# Fitting an antibody to a TerB family protein

The binder covers a mostly helical surface of a TerB family tellurite resistance protein from Chitinophagaceae, where hydrophobic side chains lie among charged and polar ones.

Target: MTTTLQNEQEAAVAILFSCLFSQQAQPGEAQIEQLSRMLVLCARFRGHNLSDMSAKALTLFTQDGAKTLIERAAPLVDPEFRETLFCMICELMTQDGQLPESSSELLGLCALSLGISVELMRGILTTYLLRNRFNVTIIE

Starting antibody Fv: VH: QVQLVQSGAEVKKPGASVKVSCKASGYTFTKSIMNWVRQAPGQGLEWMGEINILNGKTYYDEKFQGRVTMTRDTSISTAYMELSRLRSDDTAVYYCARESLPVWGGMDYWGQGTTVTVSS VL: DIQMTQSPSFLSASVGDRVTITCRASQSVYYFFAWYQQKPEKAPKRLIYKGDTLTSGVPSRFSGSGSGTEFTLTISSLQPEDFATYYCQQSLSSPITFGQGTKLEIK

Folding the sequences together gives this model.
């Protein structure tokens, strides 16, 4: 059975999960909890089953890999939500105040695929790097 | 193996337009930003604008706004820059320059340059 | 616009010398910063991006340092092929801007 993205909520969750799981093969409990809070607190996901969307996102990530999934998912995200989604991606990817080369390549692809201007992308990224540069790393 | 090959030199009169092409090879053309940068004789580098190759969105320096158009044709991996209403101070070498890591910026590969001479 | 000011504008040095070129931004550009080398009648070549990261294939005698408003390019032991014009560039904000250039000539 072929699993496909059906709506913008599934697409957005697929992008967020692709970024999280590409950055770390086994994300820590704190990162999973942060992602869960982002989804619960965002009105765009209300009325949608977060567990089902998360399971689908992981299945598609395993099947297609992050880059292919992001490119396929980004067009499904409503233009009105794309900038907010990019903020969520940056918040997730810069939790430790760092952005490694592989993560920066993926973040760049997110910005291009979502149609975020490079100036806005760099402004958002700078903000989260500044916000997070004194965060502690929780060793689990 | 990354290559950016630009169209040949142009001589134009004031008021004319010029369209410079930049053919890309050796990489995934759509996963990049293409910049256009010019250099007047004996002068430094001047950024003109950029195009997101994936979606075609453009951003121009305000000094060129209204005179410059940047486009691309993904079927032949080619970017274009057109400058209209040319004046003598548009005489310069025009470069296309790829930005493969748009997060940090920086133009990692450059075309060979196209000399545009505008003389009355 | 973010102004990028290089110093010196002109530098005369001998093969084997250690040379340093500085670039100051009119406001913080954080790590959105690159260095370029341009030889006569050639396109620029990126040496350094992200302030301190060496482009693949660039000799290790080149190094970059700094963040925010002040950046430094260092050539640890000057070679004959290093005589060129050097440009800094910020990429934080549009318009993207370059320094005025530093011409490095043989003494």
């Amino acid at each position: 059975m072929t699993t496909t993205l059906q709506n913008e909520q599934e697409a957005a969750v697929a992008i967020l999960f692709s970024c999280l799981f590409s950055q770390q093969a086994q994300p820590g409990e704190a990162q999973i909890e942060q992602l869960s809070r982002m989804l619960v607190l965002c009105a765009r996901f209300r009325g949608h089953n977060l567990s089902d969307m998360s399971a689908k996102a992981l299945t598609l990530f395993t099947q297609d890999g992050a880059k292919t999934l992001i490119e396929r998912a980004a067009p499904l995200v409503d233009p009105e939500f794309r900038e907010t989604l990019f903020c969520m991606i940056c918040e997730l990817m810069t939790q430790d105040g760092q952005l490694p080369e592989s993560s920066s390549e993926l973040l760049g692809l997110c910005a291009l695929s979502l149609g975020i201007s490079v100036e806005l992308m760099r402004g958002i990224l700078t903000t989260y790097l500044l916000r997070n540069r004194f965060n502690v790393t929780i060793i689990e | 193996q990354v290559q950016l090959v630009q169209s040949g030199a142009e001589v134009k009169k004031p008021g004319a337009s010029v369209k410079v092409s930049c053919k890309a090879s050796g990489y995934t053309f759509t996963k990049s930003i293409m910049n256009w940068v010019r250099q007047a004789p004996g002068q430094g580098l001047e950024w003109m604008g950029e195009i997101n190759i994936l979606n075609g969105k453009t951003y121009y320096d305000e000094k060129f706004q209204g005179r410059v158009t940047m486009t691309r044709d993904t079927s032949i991996s080619t970017a274009y820059m057109e400058l209209s209403r040319l004046r003598s101070d548009d005489t310069a070498v025009y470069y296309c320059a790829r930005e493969s890591l748009p997060v940090w910026g920086g133009m990692d590969y450059w075309g060979q340059g196209t000399t545009v001479t505008v003389s009355s | 616009d973010i102004q990028m000011t290089q110093s010196p504008s002109f530098l005369s040095a001998s093969v084997g010398d250690r040379v340093t070129i500085t670039c100051r931004a009119s406001q913080s550009v954080y790590y959105f910063f690159a260095w370029y080398q341009q030889k006569p009648e050639k396109a620029p070549k990126r040496l350094i991006y992200k302030g301190d990261t060496l482009t693949s294939g660039v000799p290790s005698r080149f190094s970059g340092s700094g963040s925010g408003t002040e950046f430094t390019l260092t050539i640890s032991s000057l070679q004959p092929e290093d005589f060129a014009t050097y440009y800094c560039q910020q990429s934080l904000s549009s318009p993207i801007t370059f320094g005025q250039g530093t011409k490095l000539e043989i003494k």

Structures and changes in binding are all predicted here, with none measured. Residues are numbered sequentially along each chain, without an antibody numbering scheme. Each mutant is built from and compared with the template, the best design so far.

## Light-chain S94T

Problem: How is light-chain S94T expected to bind relative to the template?

Solution: Comparably, so it is not kept. Light-chain T94 hydrogen-bonds to target E119, which serine only grazes. Neighbouring light-chain S93 loses its own bond to E119, suggesting an even trade.

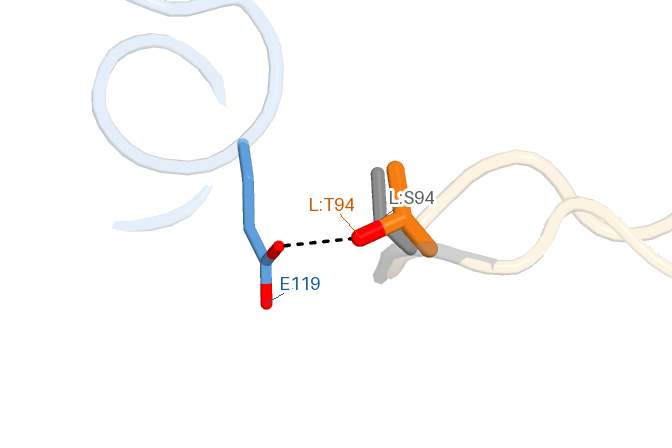
Light-chain S94T beside target E119, with the old side chain gray, the new one orange and target residues blue. Each close-up shows one of several predicted models, with close polar atoms joined by dashes; the text goes by what most predictions agree on, which may be fewer bonds.

## Heavy-chain K31N

Problem: Is heavy-chain K31N affinity-enhancing, affinity-reducing or neutral?

Solution: Neutral in the prediction, so the template stays. A salt bridge to target E71 becomes a hydrogen bond, which may be an adequate substitute.

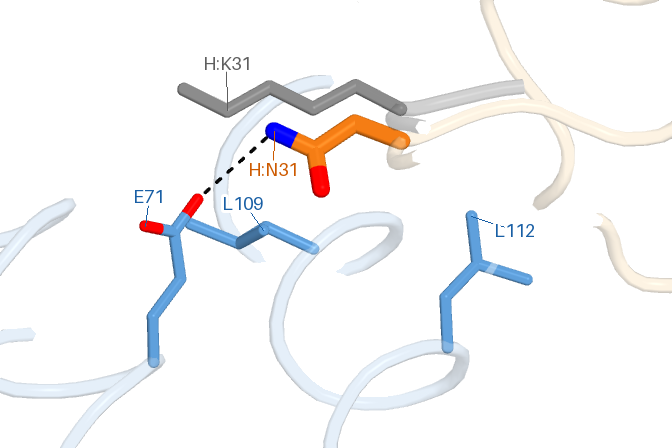
Heavy-chain K31N beside target E71, L109 and L112.

## Heavy-chain I33L

Problem: Does the heavy-chain I33L mutant bind worse?

Solution: No, predicted binding is about equal, and the template stands. Leucine, like isoleucine, rests against target L112 and V118, so either hydrophobic shape seems to fit.

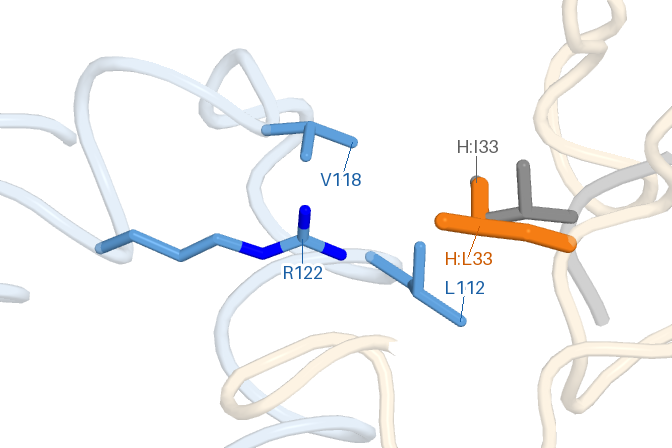
Heavy-chain I33L with target L112, V118 and R122.

## Heavy-chain N52L and G105Y

Problem: Keep or toss this pair?

Solution: Toss; predicted binding worsens greatly. In the template, heavy-chain N52 and G105 only brush target L112 and R122, respectively. Tyrosine may crowd a loop built around glycine, but the mutant cannot be placed reliably, leaving the cause unknown.

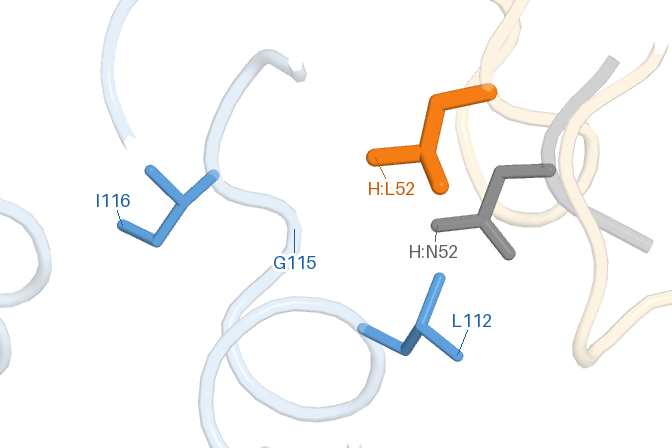
Heavy-chain N52L near target L112, G115 and I116.

## Heavy-chain V103I, light-chain Y30L and K50R

Problem: With only these differences from the template, does binding stay the same?

Solution: No, it is predicted to fall sharply, and the mutant is dropped. In the template, heavy-chain V103 nestles against target S104, L107 and M121, light-chain Y30 covers target T126 and L130, and light-chain K50 skims target L99. Losing the broad aromatic ring may matter, but the new contacts are too uncertain to tell.

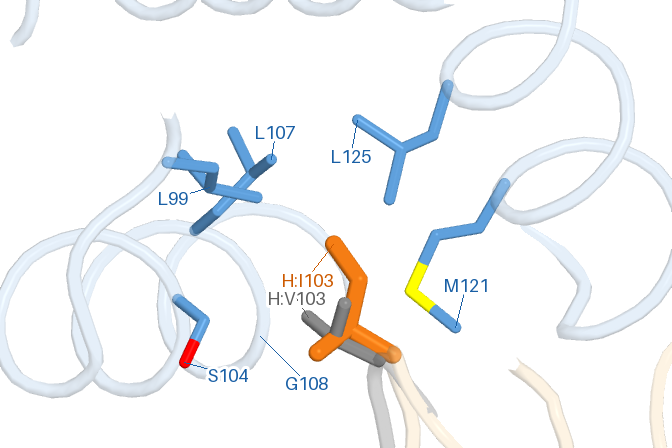
Heavy-chain V103I among target S104, L107, M121 and L125.

## Heavy-chain I33L and N52D, light-chain L92V

Problem: What binding outcome is expected from this combination?

Solution: Likely much impaired, so it is discarded. No dependable complex emerges. Heavy-chain I33L is tolerated alone, which points toward the new charge near target L112, the shorter light-chain residue near target E119, R122 and T126, or a combined effect.

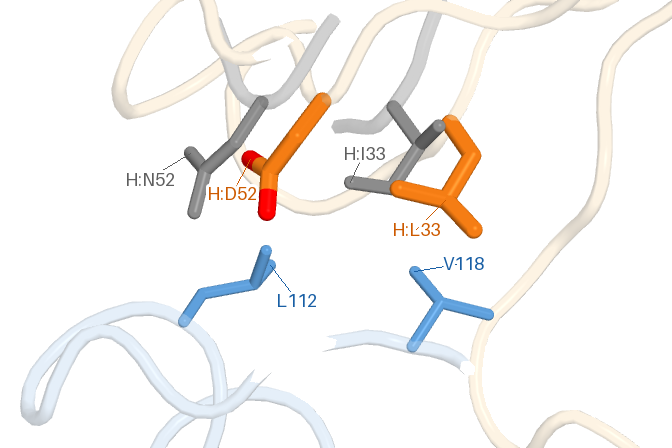
Heavy-chain I33L and N52D beside target L112 and V118.

## Heavy-chain S32R and E50L, light-chain F32K

Problem: Do these mutations enhance affinity, reduce it or leave it alone?

Solution: They greatly reduce predicted affinity and are set aside. In the template, heavy-chain S32 and E50 scarcely reach target L112 and V118, while light-chain F32 lies against target R122. Lysine could repel that arginine, though the mutant's placement is unresolved and no mutation is isolated.

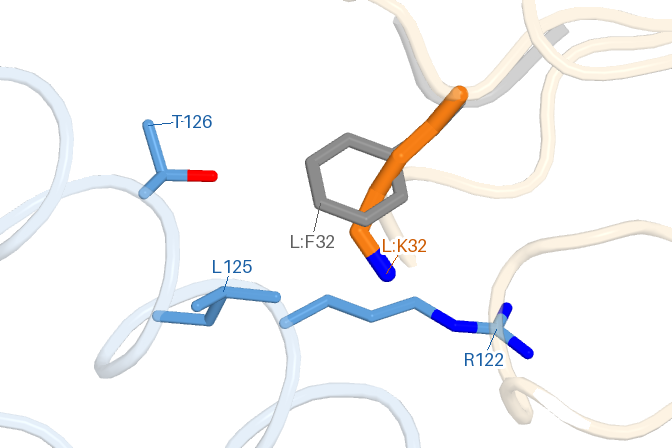
Light-chain F32K, laid onto the template's pose, with target R122, L125 and T126.

## Heavy-chain N52R and V103I

Problem: Is this mutant going to bind worse?

Solution: Yes, far worse by prediction, so the template stays. Heavy-chain R52 gains packing against target L112 and a hydrogen bond to the target I116 backbone. Heavy-chain I103 reaches target L125 but loses the backbone hydrogen bond to target R122. Other contacts with target G108, S117 and V118 disappear, suggesting that the added bulk displaces neighbours.

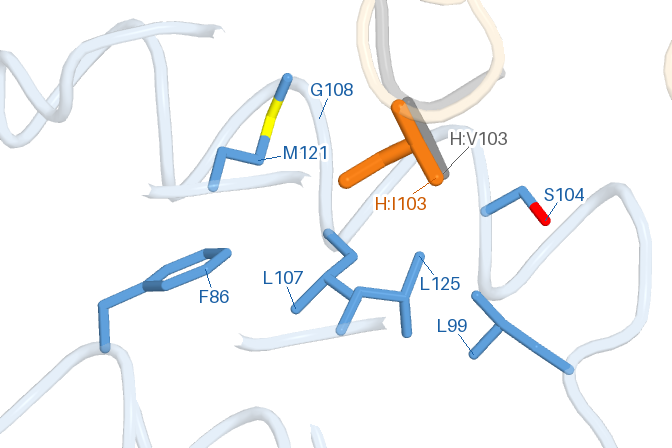
Heavy-chain V103I among target S104, L107, M121 and L125.

## Heavy-chain V103P, light-chain S93K

Problem: For binding, is this pair one to keep or toss?

Solution: Keep; predicted binding improves, making this the template. Heavy-chain P103 trades target L107 for L125 and retains the backbone hydrogen bond to target R122. Light-chain K93 gives up serine's bond to target E119. Proline may steady the heavy-chain CDR3 loop, but neither mutation can be credited alone.

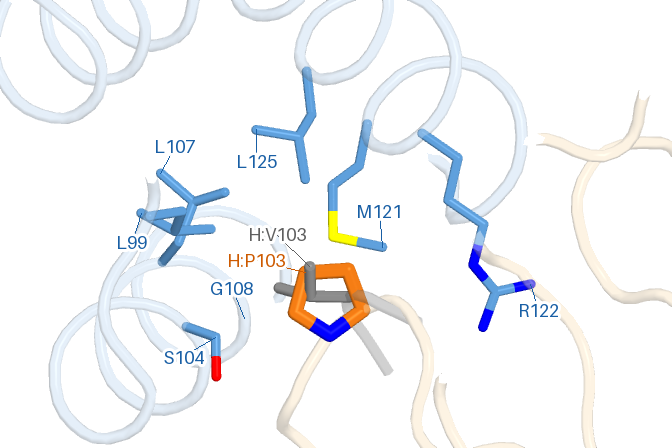
Heavy-chain V103P with target S104, L107, M121, R122 and L125.

## Heavy-chain K31Y, light-chain S94R

Problem: How is this mutant expected to compare with the template?

Solution: Binding is likely much impaired, so it is dropped. Heavy-chain Y31 keeps lysine's packing against target E71, adds a hydrogen bond to it and reaches target L109. Light-chain R94 gains a backbone hydrogen bond to target E119. Heavy-chain P102 changes partners, but the contacts do not explain so large a decline.

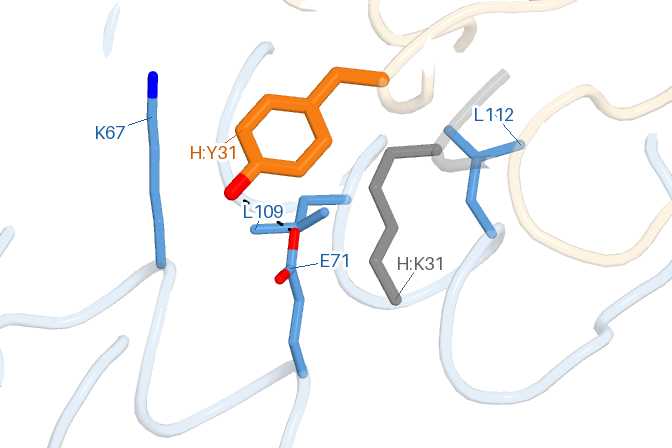
Heavy-chain K31Y beside target K67, E71, L109 and L112.

## Heavy-chain S32P and N55D

Problem: Is this pair affinity-enhancing, affinity-reducing or neutral?

Solution: Strongly affinity-reducing in the prediction, and not kept. The original residues only graze target L112 and G115, and the mutant has no trustworthy bound arrangement. Proline might distort its loop, or aspartate might bring an unwelcome charge.

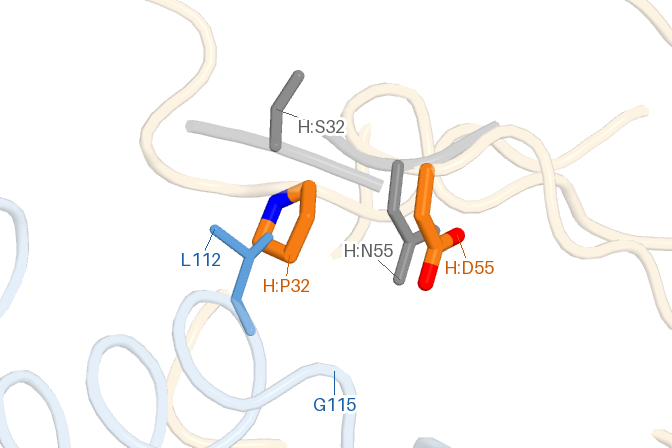
Heavy-chain S32P and N55D, laid onto the template's pose, near target L112 and G115.

## Heavy-chain P102S

Problem: Does heavy-chain P102S weaken binding?

Solution: No, predicted binding improves, and this becomes the template. Proline's packing against target S104 and E105 gives way to a hydrogen bond with S104. A small hydroxyl side chain plausibly suits this polar spot. Heavy-chain I33 also regains target V118, while heavy-chain W104 loses target L129.

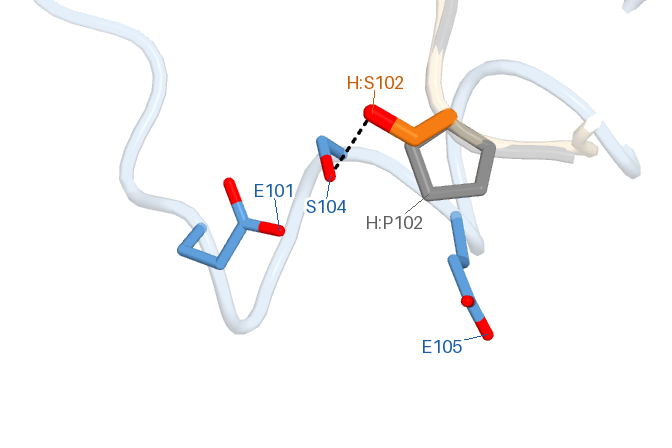
Heavy-chain P102S beside target E101, S104 and E105.

## Heavy-chain E99L, light-chain L92F and S94D

Problem: Keep or toss these mutations?

Solution: Keep; computed binding improves, and all three enter the template. Heavy-chain E99L exchanges a salt bridge to target R122 for hydrophobic contact with target V118. Light-chain F92 remains peripheral. Light-chain D94 gains packing and a backbone hydrogen bond with target E119, despite their like charges. Closer packing may outweigh the electrostatic cost, though individual contributions are unknown.

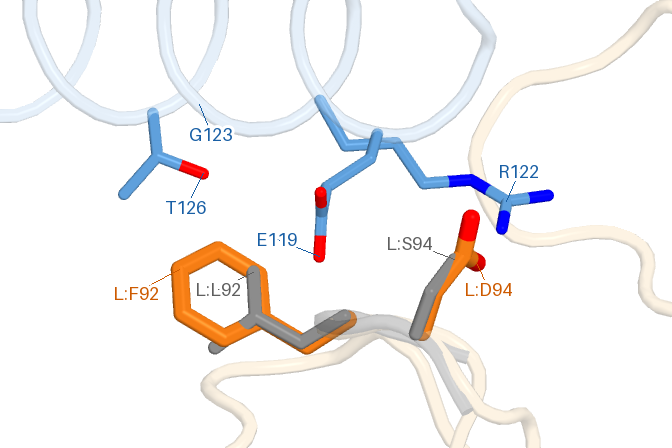
Light-chain L92F and S94D with target E119, R122, G123 and T126.

## Heavy-chain L101F and P103Q, light-chain D94H

Problem: If only these residues change, does binding remain the same?

Solution: No, it is predicted to drop steeply, so the template holds. Heavy-chain F101 still meets target E105, heavy-chain Q103 adds hydrogen bonding to target S104, and light-chain H94 retains only packing with target E119. Heavy-chain S102 loses its bond to target S104, and heavy-chain W104 leaves target L125, perhaps because the loop rearranges without proline.

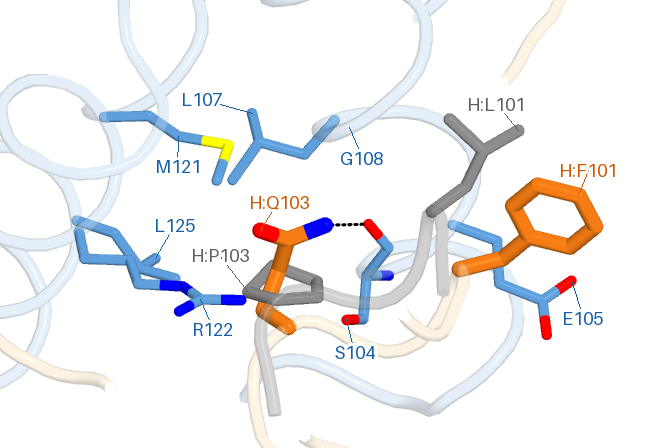
Heavy-chain P103Q and L101F among target S104, E105, M121, R122 and L125.

## Light-chain F32Y and F92L

Problem: What is expected of this pair relative to the template?

Solution: Likely comparable binding, so neither is adopted. Light-chain Y32 keeps the ring against target R122 and adds hydrogen bonds to its backbone and to target T126, without evident net benefit. Light-chain L92, like phenylalanine, makes only glancing contact.

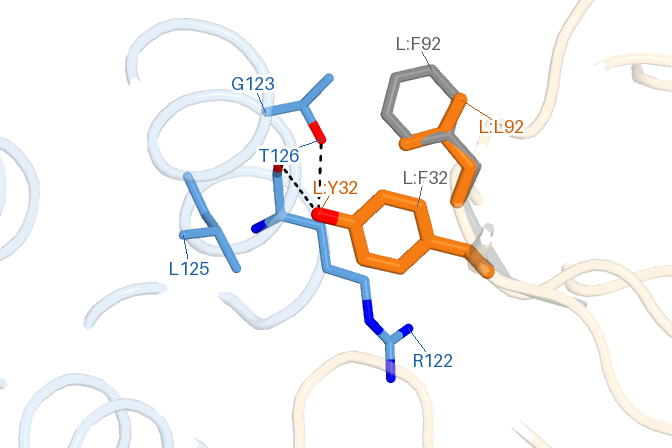
Light-chain F32Y and F92L beside target R122, G123, L125 and T126.

## What this target wants

The best design carries heavy-chain E99L, P102S and V103P with light-chain L92F, S93K and S94D. It is predicted to bind far better than the start, with a confidently modelled interface.

Final design: VH: QVQLVQSGAEVKKPGASVKVSCKASGYTFTKSIMNWVRQAPGQGLEWMGEINILNGKTYYDEKFQGRVTMTRDTSISTAYMELSRLRSDDTAVYYCARLSLSPWGGMDYWGQGTTVTVSS VL: DIQMTQSPSFLSASVGDRVTITCRASQSVYYFFAWYQQKPEKAPKRLIYKGDTLTSGVPSRFSGSGSGTEFTLTISSLQPEDFATYYCQQSFKDPITFGQGTKLEIK

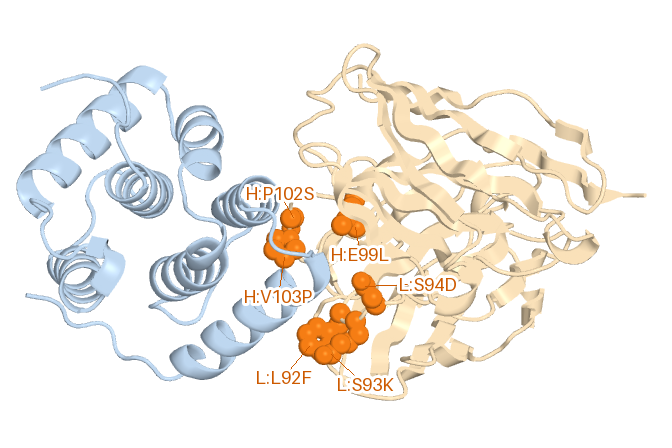
The final complex, with the target pale blue, the binder pale orange and side chains that differ from the start as orange spheres.

The predictions favor a largely hydrophobic heavy-chain CDR3 with a small polar anchor: leucine at 99 against target V118, serine at 102 bonding to target S104, compact proline at 103 against target M121 and L125, and tryptophan at 104 against target L99, L125 and L129.

Around it, they support light-chain aromatics at 30 and 32, over target L130 and R122, and aspartate at 94 beside target E119. Heavy-chain 31 accepts lysine or asparagine facing target E71, and heavy-chain 33 accepts isoleucine or leucine against target L112.

They disfavor mutants that replace heavy-chain S32 or N52, enlarge heavy-chain 103, or put lysine at light-chain 32, although each warning rests on mutations made in combination.